Sequence edits in a minibinder modeled against an ester cyclase

The target is an ester cyclase from Nitrolancea hollandica Lb.

Target sequence: MSVEANMAIIQRRYQDLNRHDLDAAMTLLAPNFVFYAPGATEVTDASGWRRFFTMYYRAFPDLRFIEDQAFASGNNVALRWTAHGTQLNEFLSVPPTGKQITTLGIALFHIEGDKIAAEWLEFDQLGLVQQLGVILVRGRLASS

Starting binder sequence: EEEEEEEYDRQIIRLYAKIAEKGYYIEIENGAAADSDDDDDDDDDEDEALAEDRRKFLIQIAELFLRQVEEEEEEEQ

A model of the two together, with the target as the first chain:
Amino acid sequence: MSVEANMAIIQRRYQDLNRHDLDAAMTLLAPNFVFYAPGATEVTDASGWRRFFTMYYRAFPDLRFIEDQAFASGNNVALRWTAHGTQLNEFLSVPPTGKQITTLGIALFHIEGDKIAAEWLEFDQLGLVQQLGVILVRGRLASS
Amino acid sequence: EEEEEEEYDRQIIRLYAKIAEKGYYIEIENGAAADSDDDDDDDDDEDEALAEDRRKFLIQIAELFLRQVEEEEEEEQ
């Protein structure tokens, strides 16, 4: 579709995500949708995509995205985004901390027709868990 | 698939051991266990796919921590 139409699909995607309406967001995914989760070496599908966001929404019930900057060329849209949330439930064995997080990220989307056919998602995963208090502590090894 | 899950567990153990060998440990600053009132939600019957996704994420985090340790050692040399 046109650049404007493709950008509107992505705007709708983040409106659905900010309402935590994964059912609505999934209507924008193509039947052959492939998802490259952060750091992944293997693709997953729409059900893996749903599990990914469900995990984050459970831990951060107020999770919200800001679309900072978008670029479109042909049927590809790249988006730089910021996410905010508060950890109110367990996240990856980290008990609820009540800490607020801010995460910067990038997503690339490939559009086929009026649907998202592929998504590459990346953000600073280490920075996120460090904001929750998961830290690297330096000890001294005895070298006597 | 089951073989893959066992390999992920071995990977994370090896990564944590490498971090410890370099004199570093991973800690959670909030050491107090949070009391949760959602007892009916912690039955841990998450499907196998979700558990595998969590293992992959933990491996990625451990690899990033190890890289950070290795970069700090290079700067100190």

All structures here are computed rather than measured, so every effect on binding should be read as a prediction.

The first mutant carries Y24L, in the binder's first strand, and predicted affinity is essentially unchanged. Leucine trades an aromatic ring and hydroxyl for a smaller aliphatic group, but neither sequence can be placed reliably on the target, so no contacts can be compared. The starting design remains the reference, the best design so far.

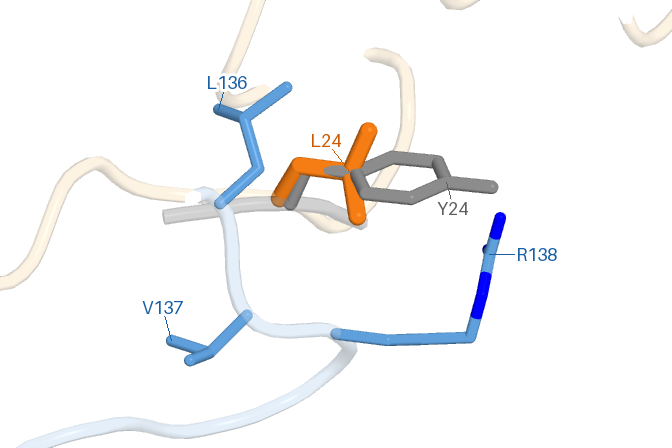
Y24L near target L136, V137 and R138, with the old side chain gray, the new one orange and target residues blue. The close-ups each come from a single predicted structure, whose polar contacts are dashed; the text counts only contacts that most of the models share.

Combining E46L in a binder loop with I61V in the third helix gives a mutant that is inferior by the score. One edit removes a negative charge and the other shortens a hydrophobic side chain. With the binding mode still uncertain, contacts cannot explain the decline, and neither edit is kept.

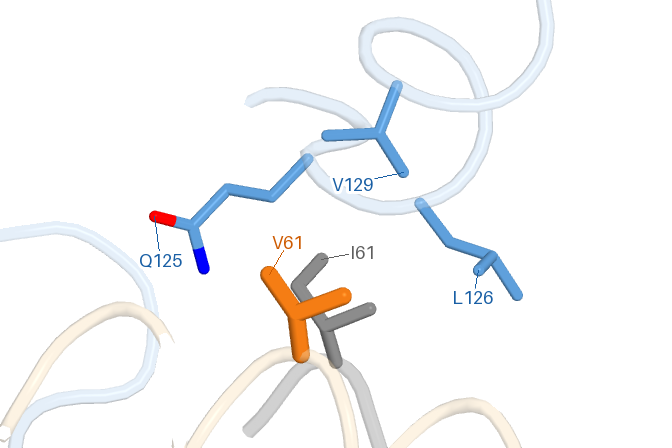
I61V with target Q125, L126 and V129.

The pair Y24Q and L50M is disfavored by the calculation. It puts a polar amide in the first strand and a more flexible hydrophobic side chain in the third helix. There is again no dependable placement to interpret, and the reference stands.

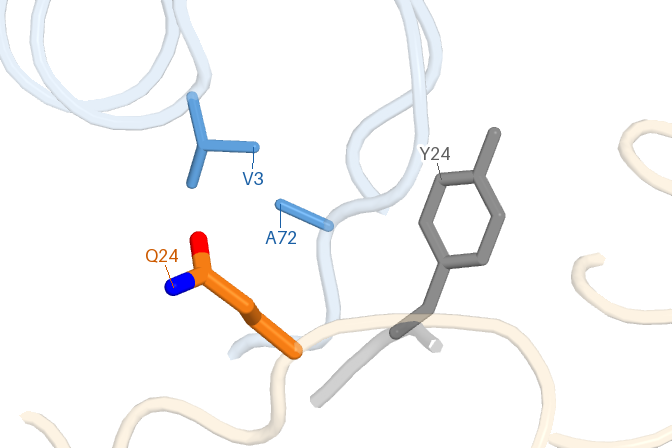
Y24Q with target V3 and A72, the old binder overlaid on the new pose.

With D53Q, in the third helix, the binder is less likely to bind, by the model. The edit replaces a carboxylate with a longer, neutral amide. The charge may be useful, although no trustworthy complex is available to show why, and D53 is retained.

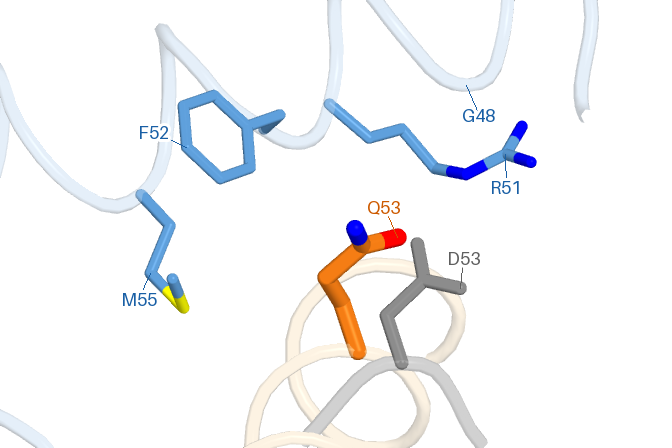
D53Q with target G48, R51, F52 and M55.

F57Q, one turn further along that helix, is expected to enhance affinity. The binder now adopts a well-defined position, in which Q57 hydrogen bonds to target Y56 and rests against both that residue and target L92. Glutamine plausibly suits the site because its methylene groups can meet nonpolar surface while its amide supplies a polar partner that phenylalanine lacks. This mutant becomes the reference.

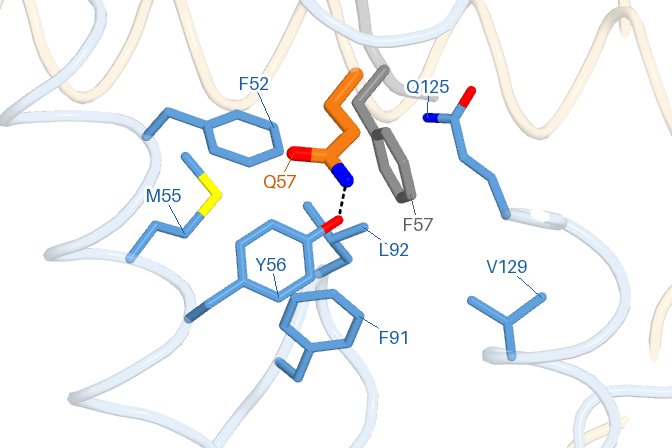
F57Q with target F52, M55, Y56, F91, L92, Q125 and V129.

L64M, also in the third helix, is neutral by the score. L64 lies against target L126, and methionine preserves that contact while also reaching target Q125. Elsewhere, a salt bridge between binder K56 and target E42 disappears. The site appears to accept either hydrophobic side chain, and the reference keeps leucine.

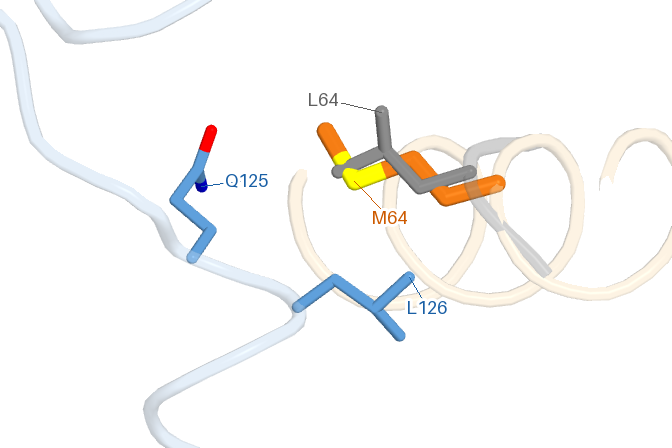
L64M with target Q125 and L126.

When the same position is edited as L64E, predicted affinity falls. The contact with target L126 gives way to a complex that can no longer be modeled with confidence. Since methionine is tolerated, the likely problem is the cost of stripping water from a carboxylate beside a nonpolar side chain. The edit is discarded.

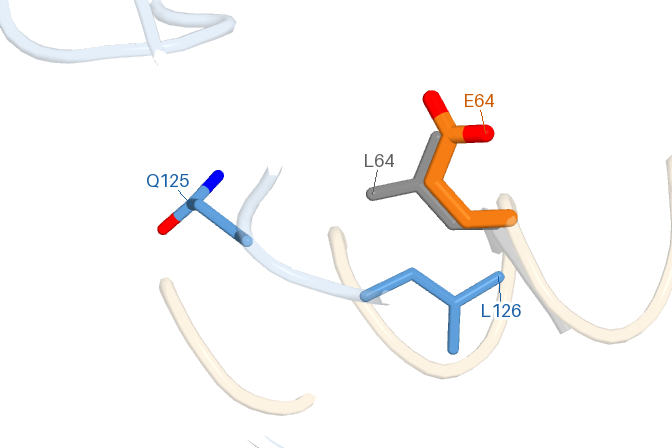
L64E with target Q125 and L126.

A mutant bearing E27Q in the first strand and V69A in the third helix is favored by the calculation. Like the glutamate before it, Q27 forms a main-chain hydrogen bond with target I135 and leans on target V137. A69 only grazes target L136, which valine contacted more fully. Binder Y24 gains packing against target V137, and binder F65 against target I135. The smaller residue may let these neighbors settle closer, or the loss of charge may help, but the effects cannot be separated. Both edits enter the reference.

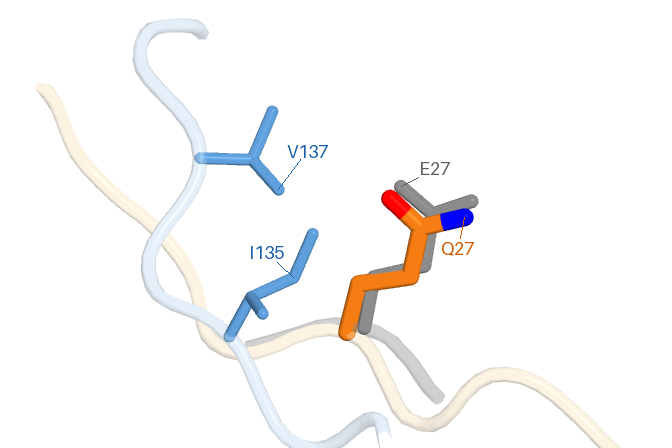
E27Q with target I135 and V137.

Y24H together with Q68V is expected to reduce affinity. In the binder strand, histidine still covers target L136, V137 and R138 but loses the tyrosine's hydrogen bond to R138. In the third helix, valine keeps the contact with target L136 while giving up packing on target L126 and a hydrogen bond to target Q130. Either loss could contribute, and both edits are dropped.

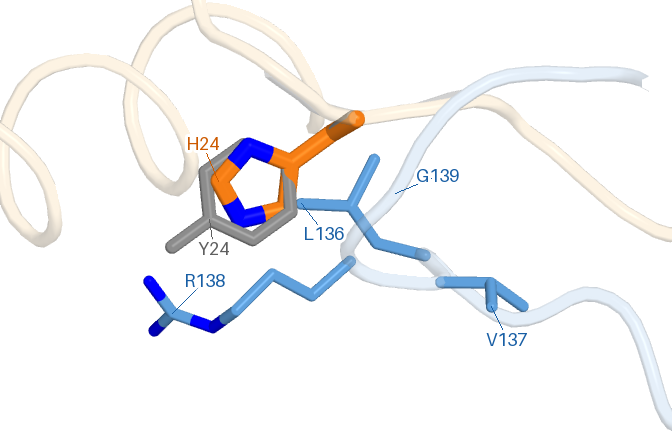
Y24H with target L136, V137, R138 and G139.

The next mutant joins D38G, in the second helix, to I61V, and is about as likely to bind as the reference, by the model. Glycine removes a negative charge close to target E90 and makes no lasting contact itself. Valine stays against target V129 but no longer reaches target Q125. Relief of repulsion may offset lost packing, or both effects may be small. The reference is unchanged.

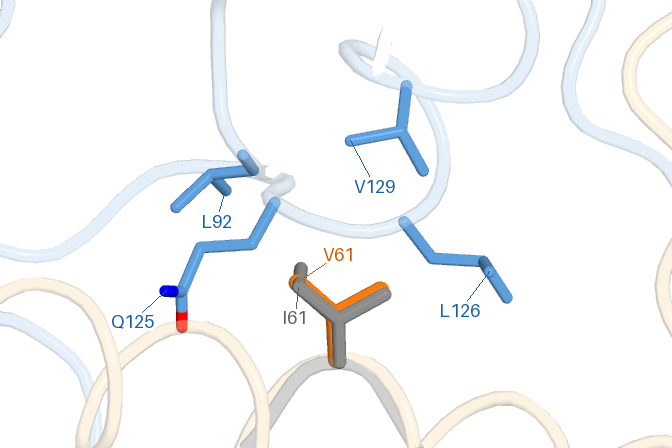
I61V with target L92, Q125, L126 and V129.

Predicted affinity holds steady with the loop edit N30D. Asparagine brushes target P95, whereas aspartate brushes target K99, and binder L50 picks up a contact with target M55. The new charge is complementary to lysine, but so glancing an approach probably offers little. N30 stays.

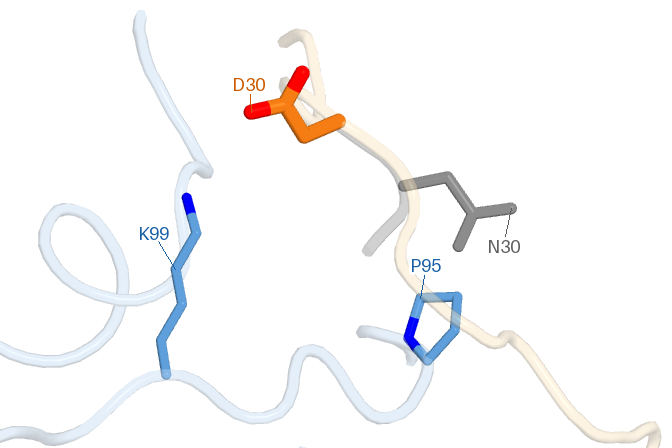
N30D with target P95 and K99.

Q27R and A33Y, introduced together, are neither favored nor disfavored by the calculation. Arginine preserves the strand's main-chain bond to target I135 and its contact with target V137. In the loop, where alanine had no persistent partner, Y33 lies along target P96, T97 and G98 and bonds to P96 backbone to backbone. Binder I28 and L50 also gain contacts with target V94 and M55, respectively. The added contacts bring no net predicted benefit, and the pair is not adopted.

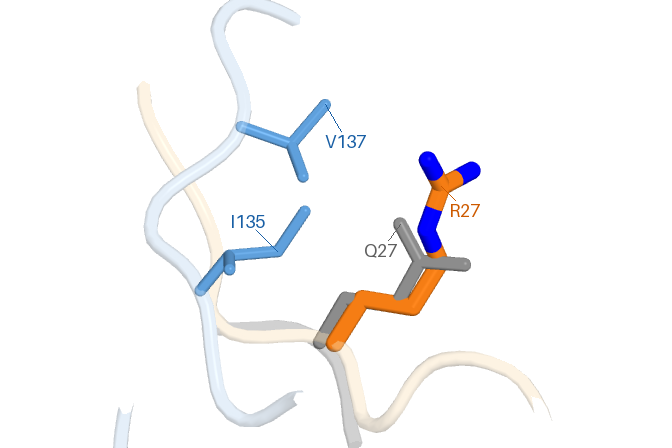
Q27R with target I135 and V137.

D35S, another loop edit, is expected to leave affinity much as it is. Aspartate only skims target P96, and serine makes no consistent contact, suggesting that this position contributes little to the interface. The reference retains D35.

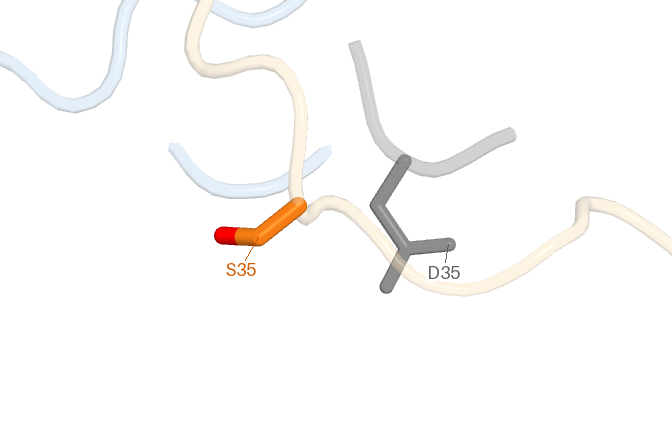
D35S with the old binder overlaid on the new pose and no target residue near enough to draw.

With L50Y, in the third helix, predicted affinity rises. Leucine packs against target R51, while tyrosine spans both R51 and M55, and binder R54 also comes to rest on target M55. A flat aromatic ring is well suited to lying against arginine and methionine side chains, so better coverage of this target helix is a reasonable explanation. The mutant is the new reference.

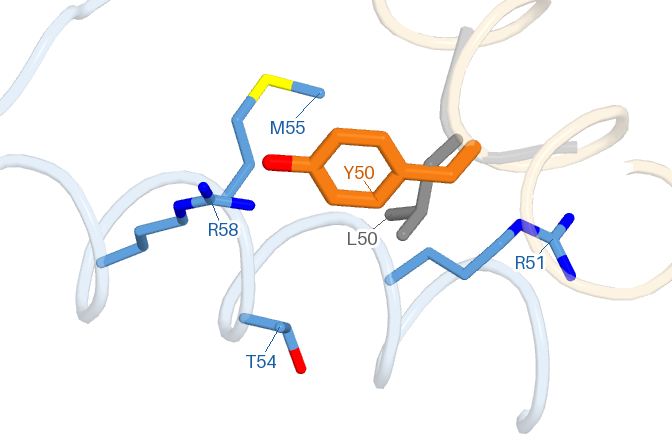
L50Y with target R51, T54, M55 and R58.

The combination of Q27M and D53W is far inferior by the score. M27 maintains the strand contacts with target I135 and V137. W53 packs against target F52 and M55 but forfeits the aspartate's salt bridge to target R51. Along the same binder helix, R54 loses its contact with target M55, Q57 its hydrogen bond to target Y56, and Q60 its hydrogen bond to the backbone of target P38. This pattern suggests that the bulky indole disturbs the seating of the helix, although D53W is not tested alone. Neither edit is retained.

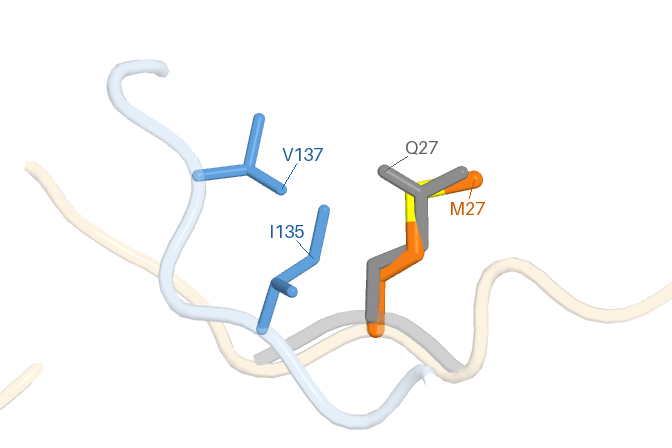
Q27M with target I135 and V137.

Y24F makes no appreciable difference to predicted affinity. Phenylalanine lies across target L136, V137 and R138 as tyrosine does, without the hydrogen bond to R138. That bond therefore seems dispensable, and its loss alone is unlikely to account for the decline seen with Y24H and Q68V. The reference keeps tyrosine.

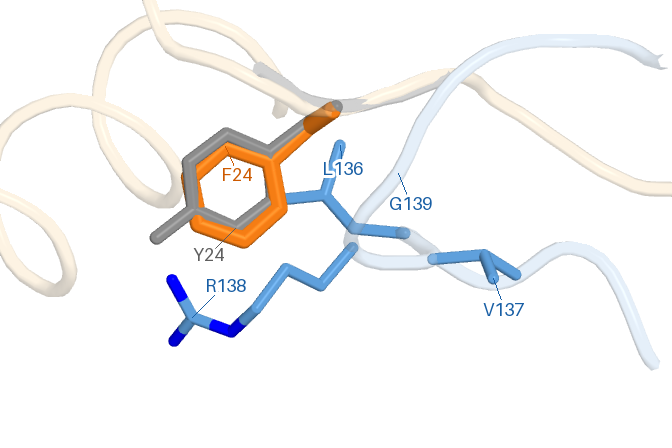
Y24F with target L136, V137, R138 and G139.

A mutant with I26V in the first strand and E29P in the following loop is more likely to bind, by the model. Position 26 remains in marginal contact with target V134, I135 and L136. E29 forms a main-chain hydrogen bond with target G133, whereas proline, which has no amide hydrogen, instead nestles against target V94, G133 and V134. Binder A32 gains a backbone bond to target P96, and binder R54 loses contact with target L92. Proline may stiffen the loop while covering nonpolar surface, but its share of the gain is not isolated. Both edits pass into the reference.

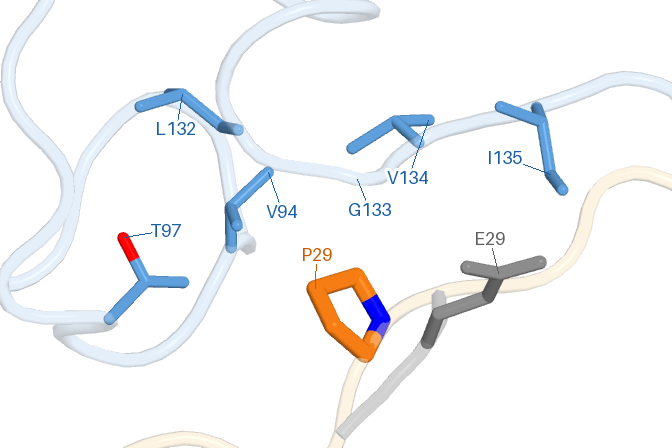
E29P with target V94, T97, L132, G133, V134 and I135.

G23E paired with Q60N is expected to reduce affinity sharply. In the reference, loop residue G23 makes a main-chain hydrogen bond with target G139, and Q60 in the third helix hydrogen bonds to target Q125 and the backbone of target P38. The mutant has no reliable binding mode. Glutamate may disfavor a backbone conformation open to glycine, and asparagine may be too short to reach the glutamine's partners; either or both could be responsible. The edits are rejected.

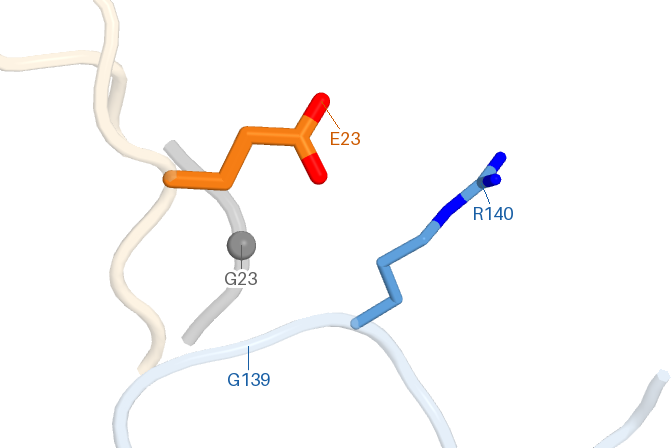
G23E with target G139 and R140.

The best design overall carries I26V, E27Q, E29P, L50Y, F57Q and V69A. It is far superior to the starting design by the score, and its interface is modeled with confidence.

Final binder sequence: EEEEEEEYDRQIIRLYAKIAEKGYYVQIPNGAAADSDDDDDDDDDEDEAYAEDRRKQLIQIAELFLRQAEEEEEEEQ

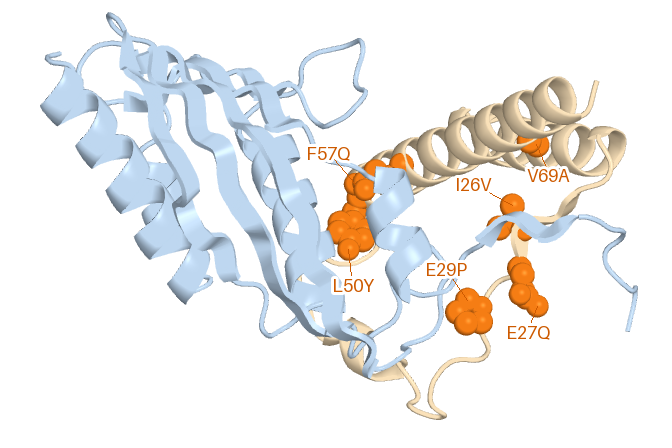
The final complex, with the target pale blue, the binder pale orange and side chains that differ from the start shown as orange spheres.

The predictions favor a binder that pairs a strand with target I135 to G139 and lays a helix across the neighboring surface. The pairing uses the backbones of binder G23, Y25 and Q27, which probably explains why position 27 keeps its contacts with varied side chains. Tyrosine or phenylalanine serves at binder position 24 over target L136 to R138, and binder Y25 extends the packing toward target L141. In the adjoining binder loop, I28 and P29 cover target V134, with P29 also reaching target V94.

On the binder helix, the calculation favors tyrosine at 50, which in the final model lies against target R51, M55 and R58 and hydrogen bonds to R58. It also favors aspartate at 53 opposite target R51, and glutamine at 57 beside target Y56 and L92. Hydrophobic binder residues L58, I61, L64 and F65 cover the patch formed by target L92, L126, V129 and V134 to L136, and alanine suffices at 69. Around them, binder Q60 bonds to target P38 and Q125 and binder Q68 to target Q130, while binder R54 and E76 form salt bridges with target E90 and R138, respectively.

The predictions argue against a negative charge at binder position 64, phenylalanine at 57 and a neutral amide at 53. Tryptophan at 53, replacement of G23 and shortening of Q60 or Q68 also warrant caution, though that evidence comes only from paired edits. The edits tried at binder loop positions 30, 33 and 35 offer no predicted advantage.